The target is the ATP-cone domain-containing protein from Eubacteriales.

Target sequence: MIQVIQRDGEITDFTLTKISDAIMRAFLATDRRDGHDEADLLALRVTADFQERITEEGVLASDIQESVRRVLLQAGYEEAARAYIGG

Starting nanobody, numbered sequentially along the chain: QVQLVESGGGLVQAGGSLRLSCAASGSTVSTVVTGWYRQAPGKQRELVATITPLGNAFYADSVKGRFTISRDNAKNTVYLQMNSLKPEDTAVYYCRHLVDAYGIENEYWGQGTQVTVSS

Predicted complex (target, then binder):
């Protein structure tokens, strides 16, 4: 089970649902109401993007957030990347 | 040409177990991200598990603690071990590859395998 190390040091469990929901919220904030399948695809890409930063202790929340922003930018979703609010 | 063939579905009682297989040809499972998705009748498809090239596994809240994704590189196959099955797990299960993070995006879906969990 992969752990997320939050900015305040709190340890939480990683969940794919949280990533896809956050991307979907960024899409909704930029008027993309039918982006559910795309958000799930991008969540898959996000796991590949931060995989090298996972340690035995877990992964930093900041690294996940940077991966989400990077994936959104690479896929051409610049407005969604700016609207993205990590957890 | 990449082909993905899902198998291992069936009818099982609640609390039971099944193991799904995603056999790949034309790609190498150790170099791609593989996701398992499911779609129940009348519902949107949902991503339930992923495994990365480095072997890291991730799960949706709905299946965490009950499902395990794994990979056998020699058989070029990705598995989904599903334990403690509930009627809510009833769906067609699909595997999907992402071959390239930056280049041509190759979306590959299998035909799916039906899982039916009876109460």
């Amino acid at each position: 089970m992969i752990q997320v190390i939050q900015r305040d040091g709190e340890i939480t469990d990683f969940t794919l649902t949280k990533i896809s929901d956050a991307i979907m919220r960024a899409f909704l904030a930029t008027d993309r109401r039918d982006g559910h399948d795309e958000a799930d695809l991008l969540a898959l890409r996000v796991t590949a993007d931060f995989q090298e930063r996972i340690t035995e202790e877990g992964v930093l929340a900041s690294d996940i957030q940077e991966s989400v922003r990077r994936v959104l930018l690479q896929a051409g979703y610049e407005e969604a990347a700016r609207a993205y609010i990590g957890g | 040409q990449v082909q993905l063939v899902e198998s291992g579905g069936g009818l099982v009682q609640a609390g039971g177990s099944l193991r799904l297989s995603c056999a790949a040809s034309g790609s190498t499972v150790s170099t791609v991200v593989t996701g398992w998705y499911r779609q129940a009748p009348g519902k949107q498809r949902e991503l339930v598990a992923t495994i990365t090239p480095l072997g890291n596994a991730f799960y949706a809240d709905s299946v965490k603690g009950r499902f395990t994704i794994s990979r056998d590189n020699a058989k070029n196959t990705v598995y989904l071990q599903m334990n403690s099955l509930k009627p809510e797990d009833t769906a067609v299960y699909y595997c999907r590859h992402l071959v390239d993070a930056y280049g041509i995006e190759n979306e590959y879906w299998g035909q799916g395998t039906q899982v039916t969990v009876s109460s």

All structures and changes in binding described here are computed predictions, not measurements.

With G35E and Y59W introduced, the predicted affinity falls far below that of the template (the best design so far, initially the starting nanobody). In the template, G35 of CDR1 grazes target L44, and Y59 of CDR2 makes a backbone-to-backbone hydrogen bond with target L16. The variant cannot be placed reliably on the target. An acid beside a leucine is a plausible liability, but the two swaps are not separated.

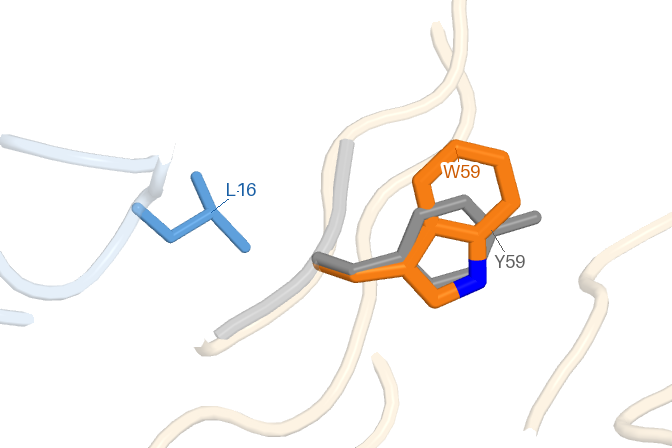
Y59W near target L16, overlaid on the template's pose, with the old side chain gray, the new one orange and target residues blue. In every panel, a dashed line is a polar contact in that particular model; the text counts only contacts that most of the models share.

The L98D variant is predicted to associate with the target far less readily than the template does. L98 of CDR3 lies against target L41, L44 and R45, whereas the aspartate variant has no dependable binding mode. Aspartate could in principle pair with the arginine, but losing nonpolar cover for the two leucines probably matters more.

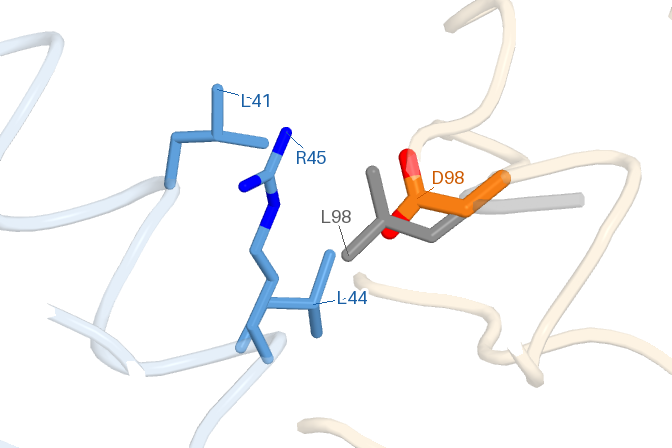
L98D overlaid on the template's pose, with target L41, L44 and R45.

Modeled next are T50K and L54N, both in CDR2, and together they appear to impair binding severely. T50 nestles against target L16 and L44, while L54 contacts target Q51 and E52 and hydrogen-bonds to Q51 through its backbone. No clear arrangement emerges for the variant. A long, charged lysine may fit poorly between leucines, although the asparagine could also contribute.

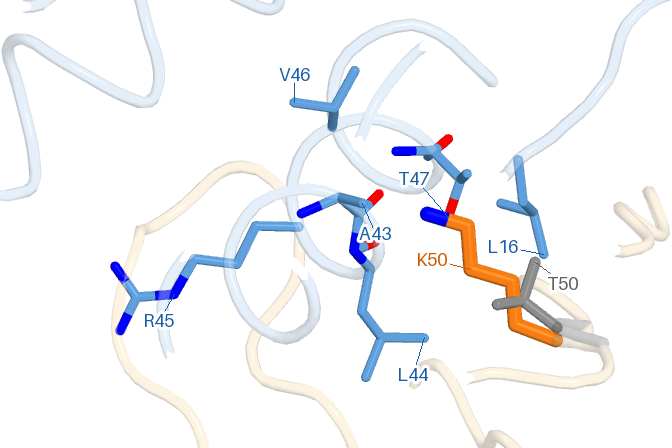
T50K overlaid on the template's pose, with target L16, L44 and T47 among the residues drawn.

With Y102F in CDR3, the computed affinity holds about steady, and the template is kept. The tyrosine only brushes target D49 and Q74, and the phenylalanine makes no persistent contact, suggesting that the hydroxyl contributes little.

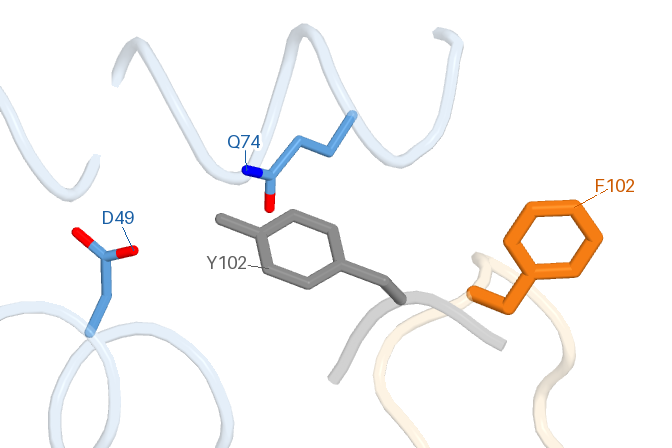
Y102F with target D49 and Q74.

A variant combining L54R and E105L is expected to engage the target much less readily than the template. The swaps replace the CDR2 leucine resting on target Q51 and E52 and remove a salt bridge between E105 of CDR3 and target R45. The model finds no convincing placement, so the loss cannot be assigned to either site.

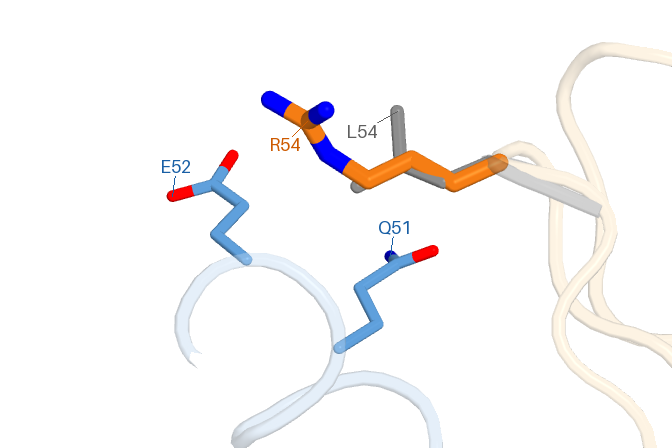
L54R overlaid on the template's pose, with target Q51 and E52.

The pair modeled in this case is G35R and R96W, and it appears to weaken binding greatly. G35 lies at the edge of target L44, and R96 of CDR3 leans on target L41. How the variant would sit is unresolved. Both replacements are bulky, so crowding against this target helix is one possible cause.

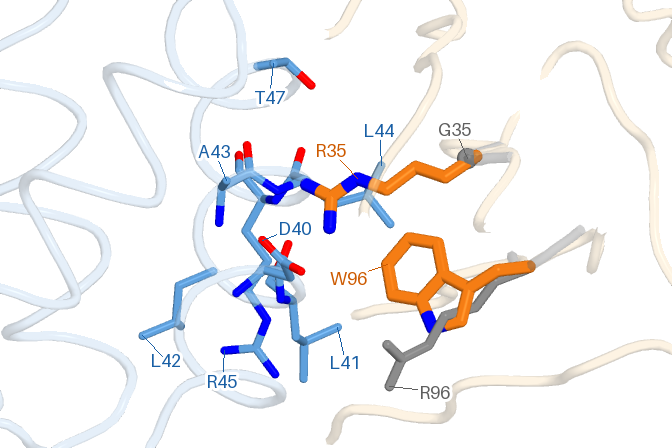
R96W and G35R overlaid on the template's pose, with target residues including D40, L41, L44 and R45.

With F58Y and L98D introduced, the predicted affinity drops steeply. F58 of CDR2 occupies a largely hydrophobic pocket formed by target I2, F14, L16, T47, F50 and I54, and L98 covers target L41, L44 and R45. No reliable complex is obtained. Because L98D alone already has this effect, the variant says little about the tyrosine.

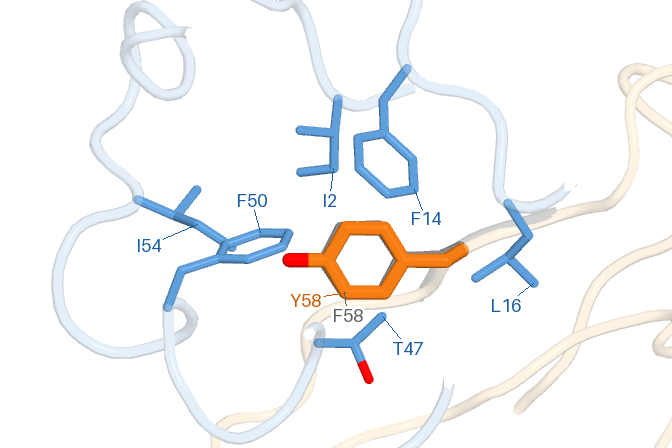
F58Y overlaid on the template's pose, with target I2, F14, L16, T47, F50 and I54.

The G35V variant is predicted to associate about as readily as the template, which stays in place. Valine packs against target L44, which glycine scarcely reaches, but binder V33 loses its contact with L44 and binder R96 its contact with target L41. A small nonpolar side chain seems to fit here, with the gain perhaps offset by those losses.

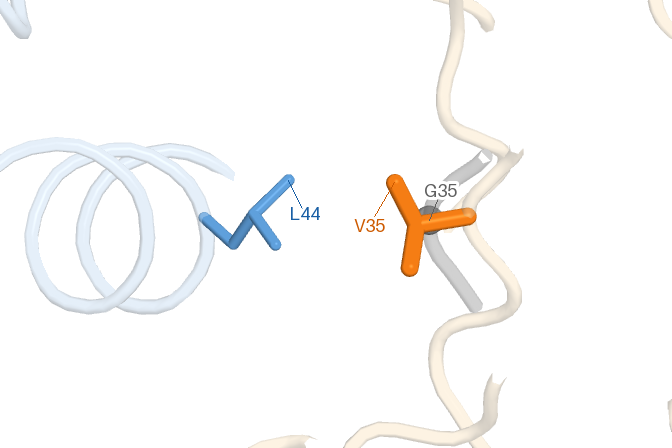
G35V with target L44.

Modeled here are Y102S and E105F, which together appear to enhance binding, and this variant becomes the template. S102 has no lasting target contact, where tyrosine lightly touched target D49 and Q74. F105 gives up the salt bridge to target R45 and packs against that arginine instead. Aromatic rings often lie favorably along arginine side chains, which may explain the gain, although neither swap is tested alone.

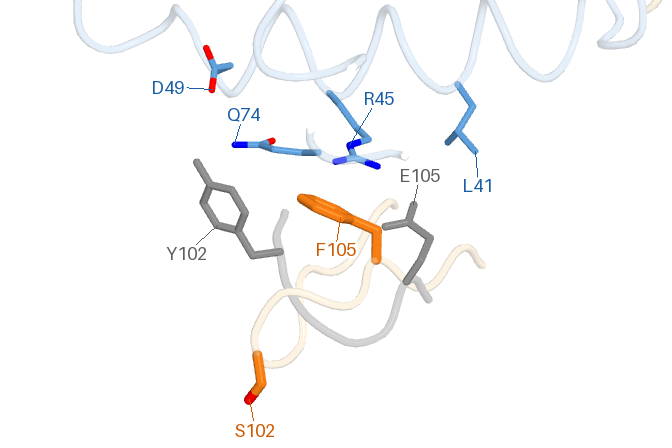
E105F and Y102S with target L41, R45, D49 and Q74.

With N56F in CDR2, the computed affinity rises, and the swap is carried forward. Asparagine contacts only target I54, whereas phenylalanine spans target Q51 and I54, and binder F58 loses its own contact with I54. The larger nonpolar ring probably covers the rim of the pocket more completely.

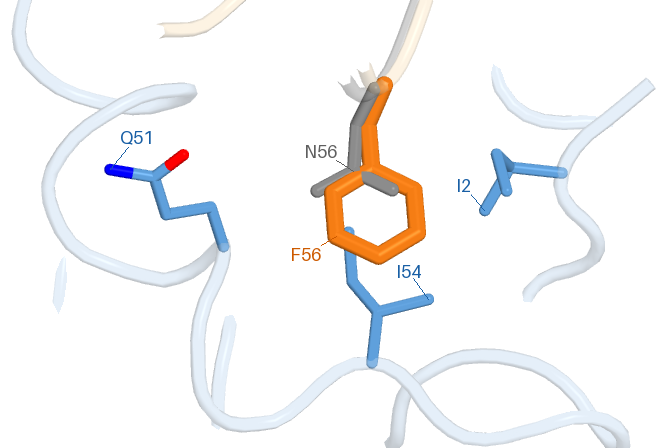
N56F with target I2, Q51 and I54.

The variant carrying F58Y as its only new swap is expected to associate far less readily than the template. Phenylalanine sits among target I2, F14, L16, T47 and F50, and with tyrosine the model no longer settles on a binding mode. The only difference is a hydroxyl, so the pocket may lack either room or a hydrogen-bonding partner for it.

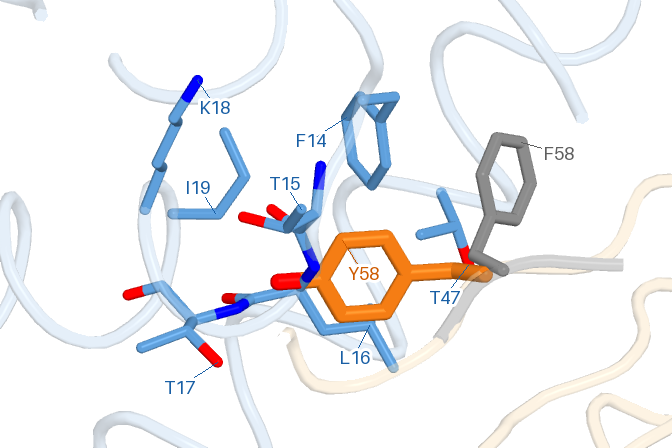
F58Y overlaid on the template's pose, with target F14, L16 and T47 among the residues drawn.

What is modeled next is F105Y, and it appears to leave binding essentially unaffected, so the template retains F105. Both rings lie against target R45. Unlike position 58, this site accommodates a hydroxyl, presumably because its surroundings are more polar or more open.

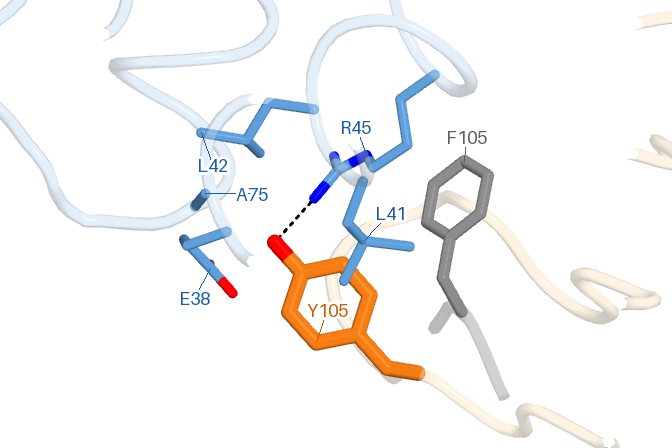
F105Y with target E38, L41, L42, R45 and A75.

With F58E introduced, the predicted affinity falls sharply. The ring that fills the pocket of target I2, F14, L16, T47 and F50 is gone, and the variant has no trustworthy placement. Burying a carboxylate among nonpolar residues is costly, and together with F58Y this suggests that the pocket tolerates polar groups poorly.

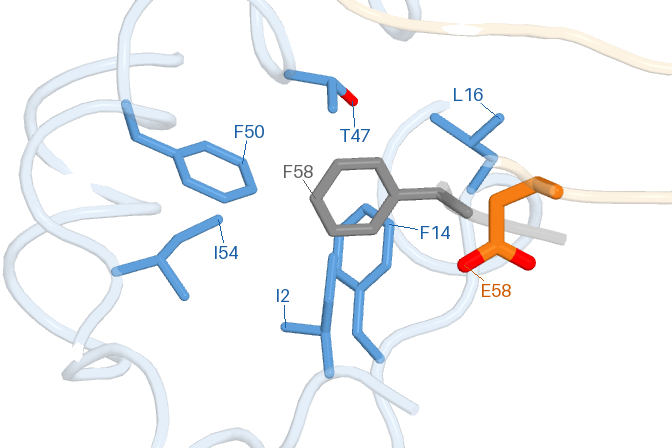
F58E with target I2, F14, L16, T47, F50 and I54.

A variant with T52Q and L98S is predicted to associate much less readily than the template. T52 of CDR2 fits against target T47 and Q51 and hydrogen-bonds to Q51, while L98 contacts target L41 and R45 in this template. The variant's position on the target is uncertain. A small polar residue at 98 echoes L98D, but the longer glutamine may be disruptive too.

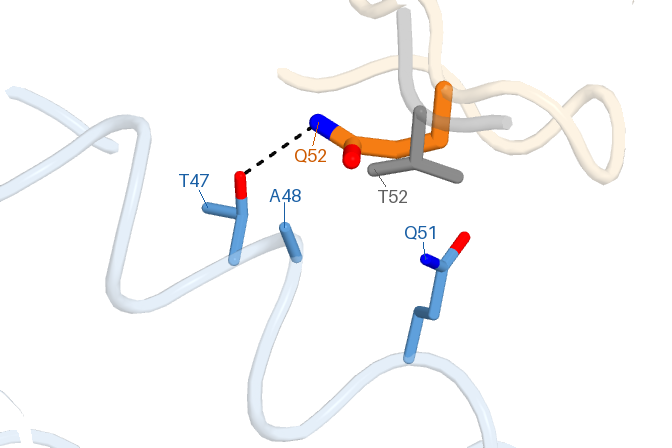
T52Q with target T47, A48 and Q51.

The swap modeled in this case is E107T in CDR3, and it appears to strengthen binding, giving a new template. Glutamate hardly reaches target L41, whereas threonine packs against it, and binder L98 loses its L41 contact. The salt bridge to target D37 also passes from the binder's framework R45 to its R96. Threonine's methyl group probably suits the leucine, and removing a nearby acid may free R96 to pair with D37.

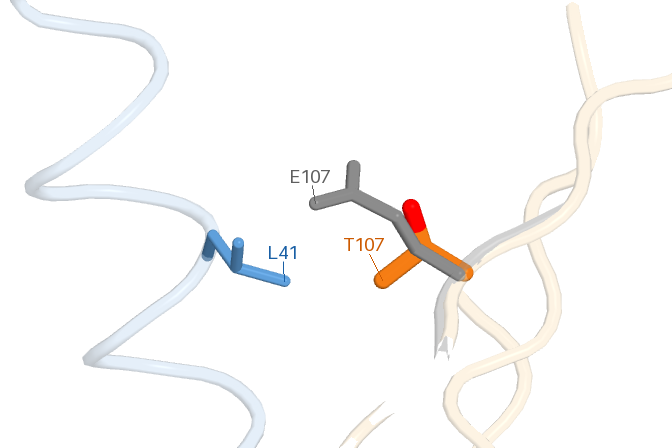
E107T with target L41.

With L54T and F56Y introduced, the computed affinity falls markedly, and the template is kept. T54 retains the backbone hydrogen bond and packing with target Q51 and adds another hydrogen bond to it, but loses leucine's contact with target E52. Y56 still meets target Q51 and I54 and also reaches I2. Elsewhere, binder K64 loses contact with target T15, and the bridge from binder R96 to target D37 disappears. These contacts do not clearly account for so large a drop, and neither swap is isolated.

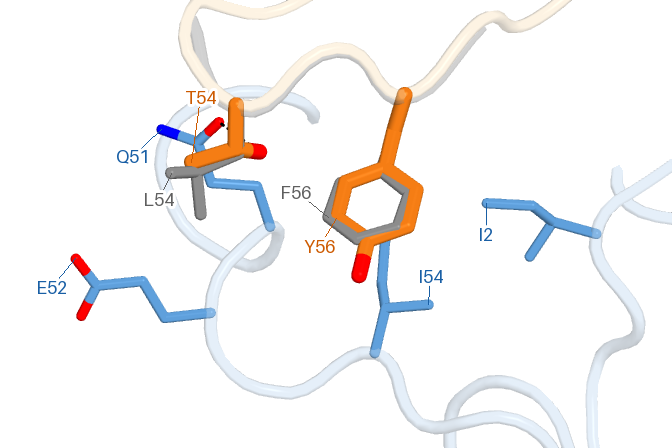
F56Y and L54T with target I2, Q51, E52 and I54.

The best design overall carries N56F, Y102S, E105F and E107T. It is predicted to bind far better than the starting nanobody, with a confidently modeled interface.

Final sequence: QVQLVESGGGLVQAGGSLRLSCAASGSTVSTVVTGWYRQAPGKQRELVATITPLGFAFYADSVKGRFTISRDNAKNTVYLQMNSLKPEDTAVYYCRHLVDASGIFNTYWGQGTQVTVSS

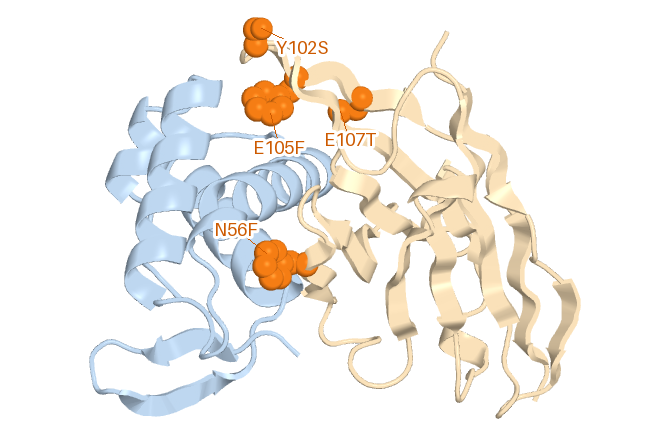
The final complex, with the target pale blue, the binder pale orange and side chains that differ from the start as orange spheres.

On this target, the predictions favor a hydrophobic core centered on CDR2. Phenylalanine at binder position 58 fills the pocket of target I2, F14, L16, T47 and F50, and another at 56 covers target Q51 and I54. Binder V33, Y37, L47, T50 and L98 gather around target L44. In CDR3, an aromatic ring at 105, either phenylalanine or tyrosine, suits target R45, and threonine at 107 suits target L41. Position 102 makes no steady contact.

Polar contacts frame this core in the model. Binder T52 and the L54 backbone hydrogen-bond to target Q51, and the backbones of binder L47, Y59 and D61 bond to target D40, L16 and T17, respectively. Binder K64 and R96 form salt bridges with target D13 and D37.

The predictions most clearly disfavor a hydroxyl or an acid at binder position 58 and an acid at 98. Charged residues at 35 or 50, replacements for T52, L54, Y59 or R96, tyrosine at 56 and serine at 98 also warrant caution, although each fares poorly only as part of a pair.